The surface this nanobody covers, on a RidA family protein from Cellvibrio, is assembled from separate stretches of the target chain. One helical patch offers a tryptophan and an aspartate. A second helix and a nearby loop present mostly small, polar side chains, and another loop mixes aromatic rings with acidic groups.

The target sequence: MHKLLLMACLLTATGSFASDSNSIKRHELGSWERDIGYSGITEVNNQLYVSGVACSGKTMEEAVKSCYTNIQDILKKFNLTSEQIIKETIYTTDIDALIKVIPTRKSFFKPGQYPAATWVQVSRLYDPEHLLEVELIVQRN

The starting nanobody, a single antibody domain of 113 residues: DVQLQASGGGSVQAGGSLRLSCVASQNLDNSPSMGWYRQVPGSQRERVALIDFNKIYYAGSVEGRFTISRDNAKNSIYLQMNNLKPEDSAVYYCRAFGSGQYWGQGTQVTVSS

In silico complex, binder last:
């Protein structure tokens, strides 16, 4: 009786600590990803690596709103929130315009709960019709 | 390669309507970005309407008057143009973007006062 109970405790301890597999899970967000040759999201060790969300608009403010609304929709689909974003990289063709709309971008996060961030200007995005592209790393619980 | 064929241009009086069509030779599901552009001779091509990752954008000058739509069953996109103005006169081009950038041949729209 006592020996069997000890074995059950050991089994539960080992089972609960095991192995997030090092295998990569791939999540498709759109069929164009197969045609181009990338994954919308890759997931390993409870971290989601989100491919750049690219957005357009008449203004940088419209493009930022569009991007972060899209990001919220993606996160919701995976039962995640903006507080779980641990790294944000923004690529833009106009960094001065992006800086002017910091309040708009900031409004998509709870105060004090911002990701690690890099914002850079590039000469060109993949589609020249885009104003910014946002790349994320997101932590699953 | 994707081939795009635009049609539906013509001459109308100011206040009139036209519907442009663009038919693709291949399935448009693999093109996350599709749109209508226009060009007046001597000017750069400008974006009029865009479907981009299921979001729709319009130029300010056409918002409320033009509607872009997509019909996947017919591999087509459309531009419904209402309350046309002389300033809308241009050659209209459709574009698809995904693994490549593809342009249709233009269709002329002429709006007389």
């Amino acid at each position: 009786m006592h020996k069997l109970l000890l074995m059950a405790c050991l089994l539960t301890a080992t089972g609960s600590f095991a192995s997030d597999s090092n295998s990569i899970k791939r999540h498709e967000l759109g069929s164009w990803e197969r045609d181009i040759g990338y994954s919308g999201i890759t997931e390993v060790n409870n971290q989601l690596y989100v491919s750049g969300v690219a957005c357009s608009g008449k203004t940088m403010e419209e493009a930022v709103k569009s991007c972060y609304t899209n990001i919220q929709d993606i996160l919701k689909k995976f039962n995640l929130t903006s507080e779980q974003i641990i790294k944000e990289t923004i690529y833009t063709t106009d960094i001065d315009a992006l800086i002017k709309v910091i309040p708009t971008r900031k409004s998509f996060f709870k105060p004090g709960q911002y990701p690690a961030a890099t914002w850079v200007q590039v000469s060109r995005l993949y589609d020249p019709e885009h104003l910014l592209e946002v790349e994320l790393i997101v932590q699953r619980n | 390669d994707v081939q795009l064929q635009a049609s539906g241009g013509g001459s109308v009086q100011a206040g009139g309507s036209l519907r442009l069509s663009c038919v693709a030779s291949q399935n448009l599901d693999n093109s996350p970005s599709m749109g209508w552009y226009r060009q007046v001779p001597g000017s750069q091509r400008e974006r009029v309407a865009l479907i981009d990752f299921n979001k729709i954008y319009y130029a300010g000058s056409v918002e409320g008057r033009f509607t872009i739509s997509r019909d996947n069953a017919k591999n087509s996109i459309y531009l419904q143009m209402n309350n046309l103005k002389p300033e809308d006169s241009a050659v209209y081009y459709c574009r698809a973007f995904g693994s490549g950038q593809y342009w249709g041949q233009g269709t002329q729209v002429t709006v007389s006062s």

All structures and binding outcomes here are computed predictions, with no assay behind them. Residues are numbered sequentially along each chain, without an antibody numbering scheme.

In the starting model, the binder's CDR1 loop lies against target S31, W32 and D35. CDR2 also touches target W32 and reaches S56, G57, S66, N70 and H130, while CDR3 meets target D35, Y126 and D127. The framework adds salt bridges to target K58 and E129. A script picks the swaps, and each variant is built on the running best and compared with it.

The first variant combines Y58F, F97N and G98R, and is predicted to be damaging. Binder Y58 only grazes target K58, but F97 rests against target Y126 and D127, and the G98 backbone hydrogen bonds to Y126. Disturbing that CDR3 patch is a plausible cause, though the variant has no reliable pose to confirm it.

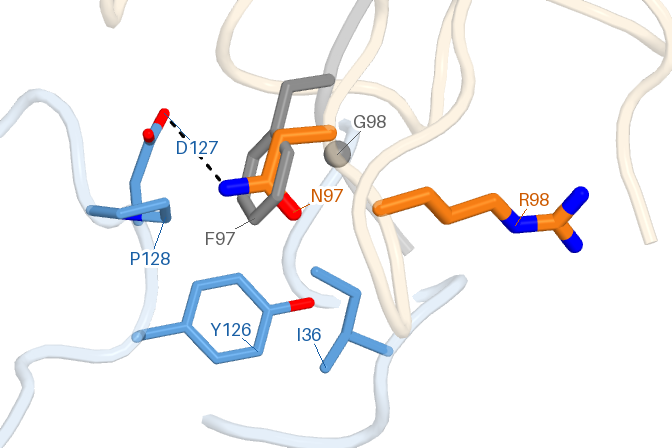
F97N and G98R near target I36, Y126, D127 and P128, with old side chains in gray, new ones in orange and target residues in blue. In every panel, a dashed line is a polar contact in that particular model; a bond that most other predictions lack is treated as absent in the text.

S33K, a single swap in CDR1, is predicted to be severely damaging. The original serine just brushes target D127. A lysine might seem a natural partner for that acid, yet the model can no longer place the binder with confidence. Perhaps the long side chain has too little room.

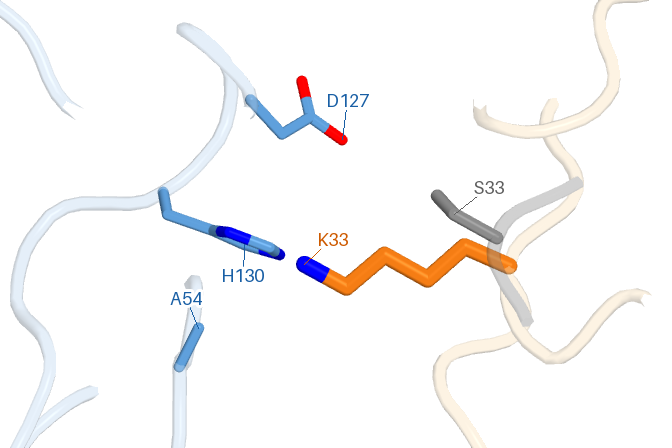
S33K laid onto the earlier design's pose, beside target A54, D127 and H130.

Pairing P32E with F97L is also predicted to do heavy damage. Binder P32 sits against target W32, and F97 against target Y126 and D127. The swaps put a charge at one packing site and remove a ring from the other. With no dependable pose, either could be responsible.

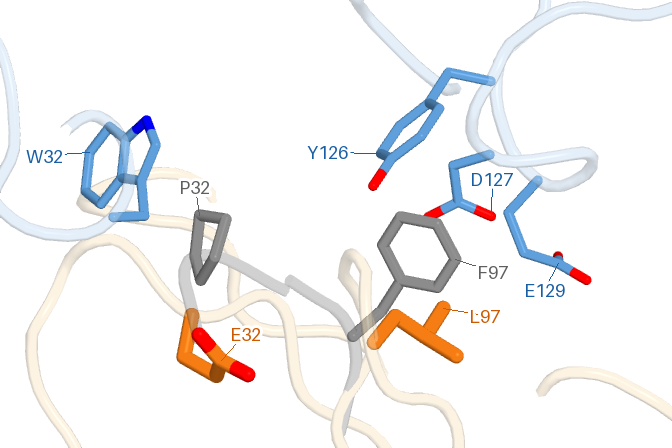
P32E and F97L laid onto the earlier design's pose, with target W32, Y126, D127 and E129.

K55D with Y57L, both in CDR2, is predicted to be advantageous, and this variant becomes the running best. Binder K55 lies against target N70, whereas the shorter D55 hydrogen bonds to target S66. L57 keeps the tyrosine's packing against target S56 and G57 but gives up its contacts with S66, so the aspartate appears to take over that job. Meanwhile, the hydrogen bond to target S56 passes from binder R47 to D52.

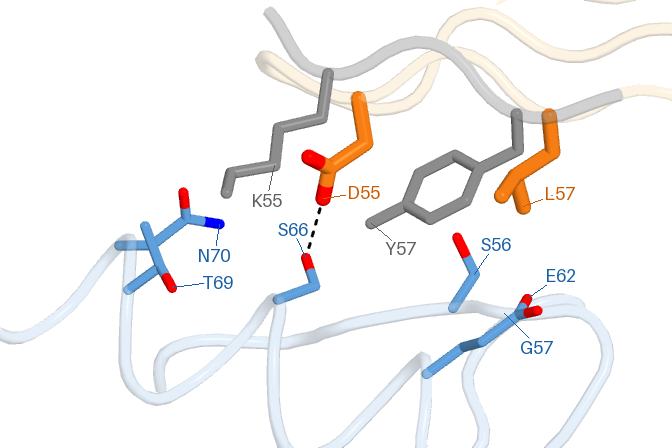
K55D and Y57L among target S56, G57, S66 and N70.

For S33K plus S99N, the predicted effect is severely damaging. In the running best, binder S99 hydrogen bonds to target D35 and S33 skims target D127. The variant yields no trustworthy pose. Since S33K alone does similar harm to the starting design, this says little about asparagine at 99.

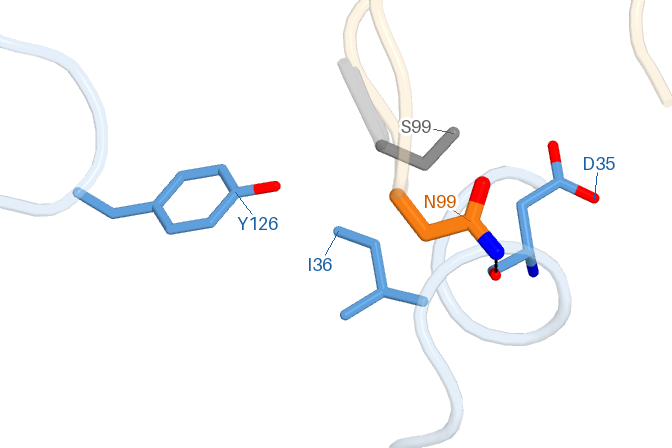
S99N beside target D35, I36 and Y126.

On its own, P32Y is predicted to be damaging. Tyrosine still packs against target W32, but its neighbors rearrange. Binder N30 loses its hydrogen bond to target S31 and its packing against target D35, while binder D29 engages S31 in new ways. The bulkier, less constrained residue may reshape CDR1 at a net cost.

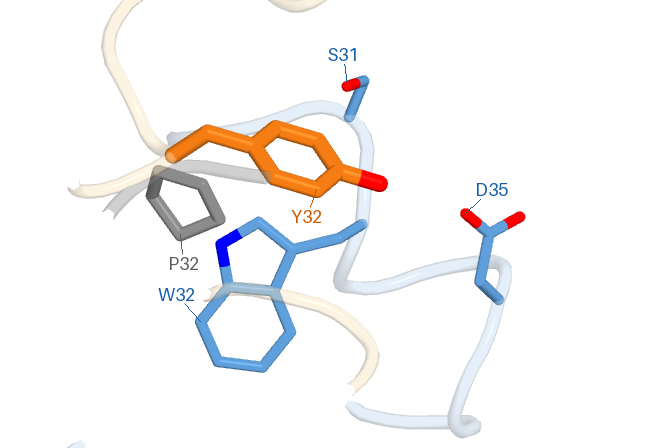
P32Y with target S31, W32 and D35.

Together, D55E and G98Y are predicted to be damaging. The longer E55 touches target S66 without the aspartate's hydrogen bond. Y98 leans on target D35 and lacks the glycine's backbone bond to target Y126, while binder N30 and S99 both lose hold of D35. The new packing seems a poor trade for those contacts.

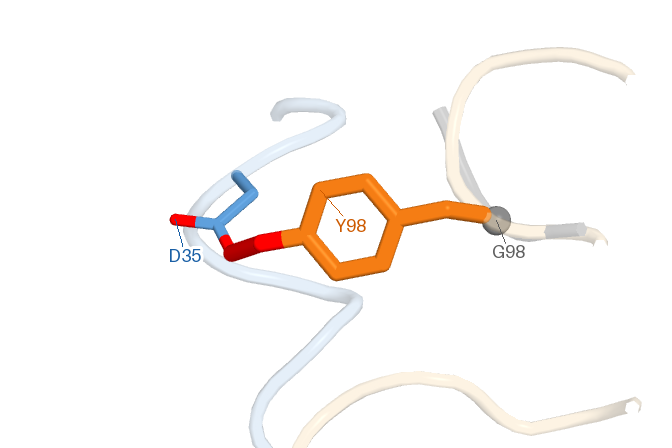
G98Y next to target D35.

Combining P32Y with L57Y is predicted to be strongly damaging. The swaps alter the residues lying against target W32 and target S56 and G57, and no convincing pose emerges. P32Y alone costs less on the same background, which suggests that leucine suits position 57 better than tyrosine here, perhaps because binder D55 already engages target S66.

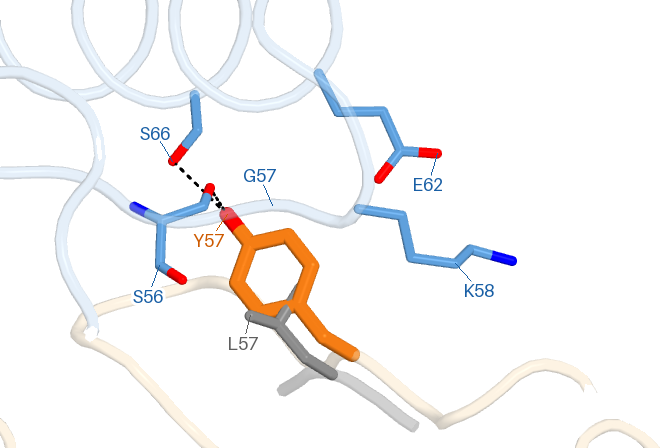
L57Y near target S56, G57, K58 and S66.

A variant carrying D52E, D55I and F97L is predicted to be highly damaging. Binder D52 hydrogen bonds to target S56 and H130, an arrangement that a longer acid might not fit. Isoleucine cannot reproduce the bond from D55 to target S66, and leucine changes the packing partner of target Y126 and D127. The pose is too uncertain to separate these effects.

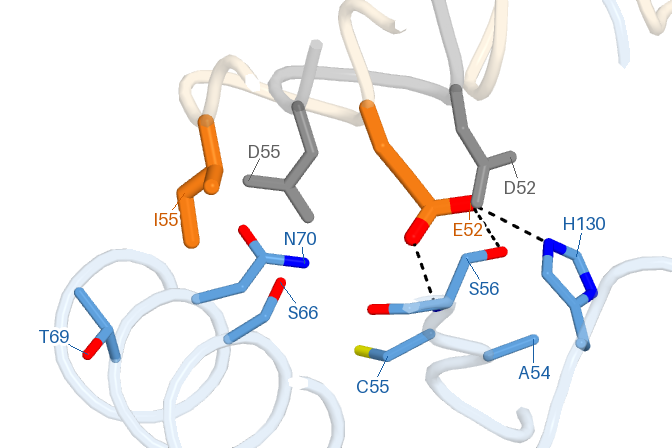
D52E and D55I among target S56, S66, N70 and H130.

S33V, F97S and G98F as a set are predicted to be damaging. V33 gains packing against target D127, but the small S97 hardly reaches it and no longer covers target Y126. F98 only skims target I36 and Y126, without glycine's backbone bond, and binder S99 loses its bond to target D35. The CDR3 losses appear to outweigh the gains, which include a bond from binder D52 to the backbone of target S56.

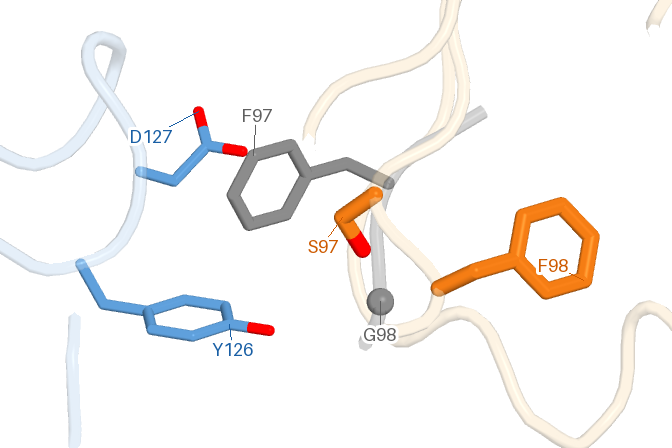
F97S and G98F beside target Y126 and D127.

The prediction for D29A with N30D is that the pair is damaging. Position 29 bonds to target S31 through its backbone, so alanine preserves that contact. D30 also keeps its bond to S31, but it puts a negative charge near target D35, where the neutral asparagine packs. Repulsion between the acids is the likely explanation.

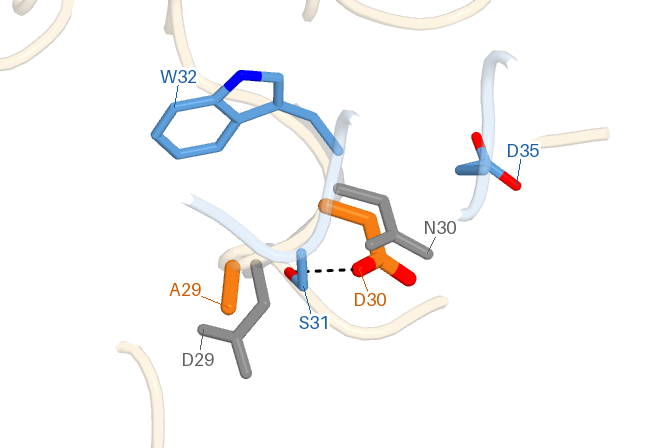
D29A and N30D with target S31, W32 and D35.

F97M alone is predicted to be advantageous and joins the running best. Methionine lies against target Y126 and D127 just as phenylalanine does, so the contacts do not explain the gain. Its flexible, unbranched side chain may simply follow this surface more closely than a rigid ring can.

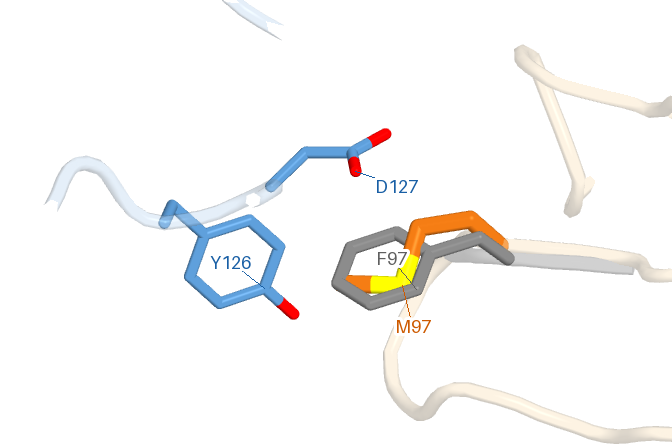
F97M beside target Y126 and D127.

P32Y, now on the background containing M97, is again predicted to be damaging. Contact with target W32 survives, binder D29 changes its grip on target S31, and binder N30 lets go of target S31 and D35. The repeat supports the idea that proline helps hold CDR1 in a useful shape.

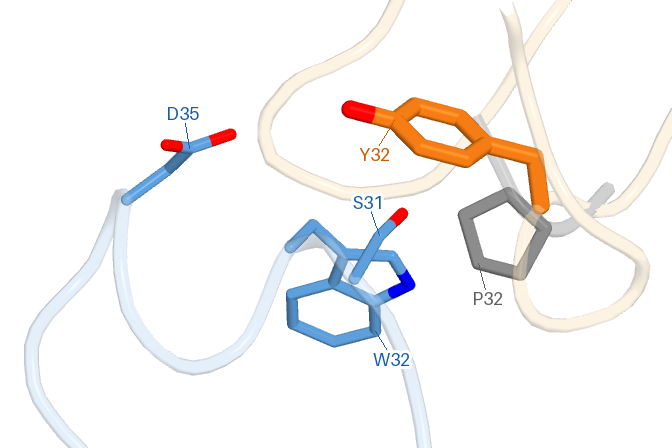
P32Y near target S31, W32 and D35.

The combination of L28I, F53Y and Q101M is predicted to be advantageous, and all three swaps enter the running best. Neither residue at 28 makes lasting contact with the target, and Y53 keeps the ring packing against target W32. The clearest change is at 101, where glutamine grazes target P128 and methionine settles against it. That nonpolar pairing may drive the gain, although no variant isolates it.

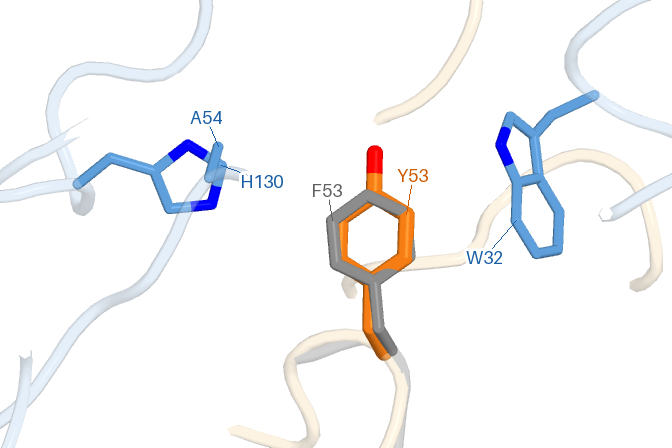
F53Y among target W32, A54 and H130.

Y53A is predicted to be severely damaging. Tyrosine rests against target W32, while alanine makes no stable contact at all. Binder S33 gains a hydrogen bond to target D127, binder N54 meets target N70, and binder D52 no longer sits near the like charge of D127. These changes do not compensate, which points to the ring at 53 as an anchor.

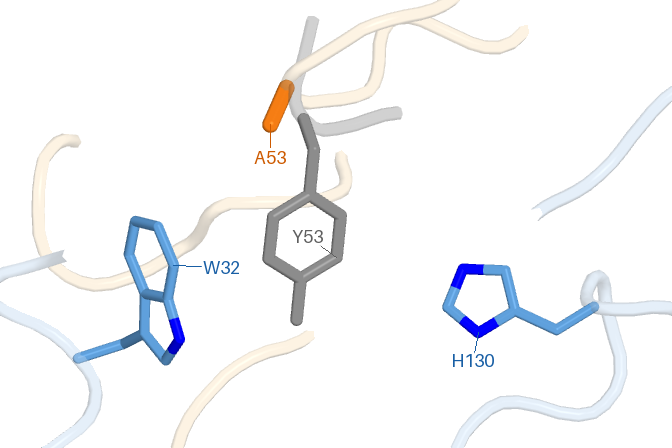
Y53A with target W32 and H130.

With L50P, the predicted damage is large. Leucine packs against target E129, whereas proline only brushes target S56, and the whole binder shifts. Binder D29 and N30 lose their contacts with target S31 and D35, as N27 and D29 find new ones along target G30 to W32. Proline lacks a backbone amide hydrogen and may distort the strand leading into CDR2.

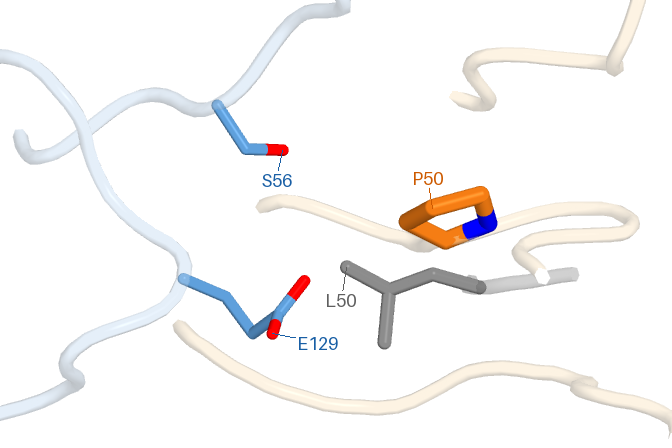
L50P near target S56 and E129.

Making Y53F, D55P and S99A at once is predicted to be damaging. F53 stays against target W32 and adds a backbone bond to target N70. However, P55 loses the hydrogen bond to target S66, and A99 exchanges the bond to target D35 for packing against I36. Those polar losses may outweigh new contacts from binder S33 to target D127 and from binder N54 to target C55 and S56.

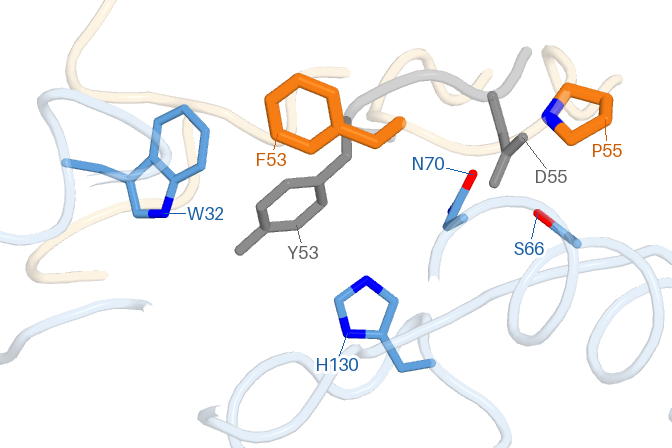
Y53F and D55P among target W32, S66, N70 and H130.

D52P, Y53F and D55E together are predicted to be very damaging, and the model finds no reliable placement. Proline removes the side chain that bonds to target S56 and H130, while glutamate lengthens the one that bonds to target S66. Phenylalanine at 53 packs against target W32 in earlier designs, so the other swaps are the likelier causes.

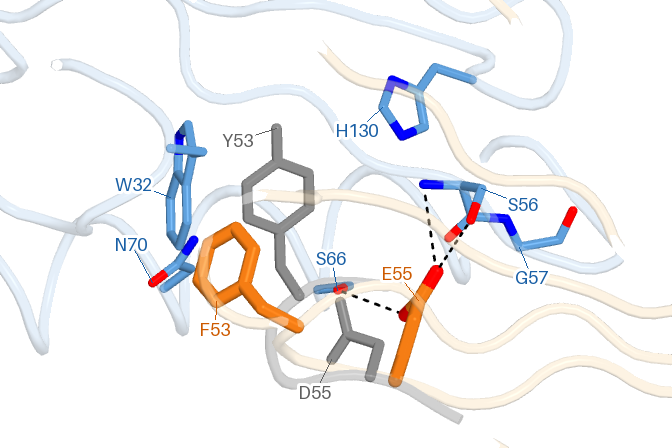
Y53F and D55E with target W32, S56, S66, N70 and H130.

The best design overall carries L28I, F53Y, K55D, Y57L, F97M and Q101M. It is predicted to be far better than the starting nanobody, and its interface is modeled with confidence.

Its sequence: DVQLQASGGGSVQAGGSLRLSCVASQNIDNSPSMGWYRQVPGSQRERVALIDYNDILYAGSVEGRFTISRDNAKNSIYLQMNNLKPEDSAVYYCRAMGSGMYWGQGTQVTVSS

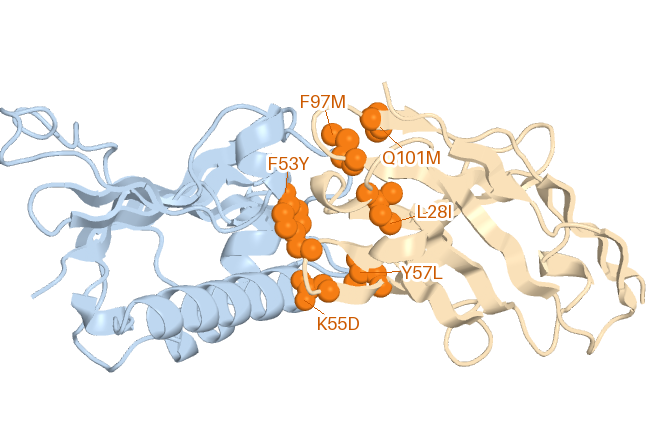
The whole final complex, with the target in pale blue, the binder in pale orange and side chains that differ from the start as orange spheres.

For this target, the predictions favor nonpolar side chains against its rings, with short polar ones alongside. Target W32 is best served by proline at binder position 32 and an aromatic ring at 53. On the target loop from Y126 to P128, methionine is preferred at binder 97 and probably helps at 101, while glycine at 98 keeps a backbone bond to Y126. Across target S56, G57 and S66, the favored pairing is binder D55 with L57, with binder D52 linking target S56 and H130.

Binder N30 and S99 supply neutral partners for target S31 and D35. The best model also keeps binder Y37, R47 and L50 at target E129, binder R95 at target D127 and binder E63 at target K58, although of these five only L50 is tested.

The predictions argue most directly against tyrosine at binder position 32, lysine at 33, proline at 50 and removal of the ring at 53. Less certainly, because the swaps come in groups, they disfavor an acid at 30 beside target D35, bulky residues at 98, small polar residues or leucine at 97, and replacement of the hydrogen-bonding side chains of binder D52, D55 and S99.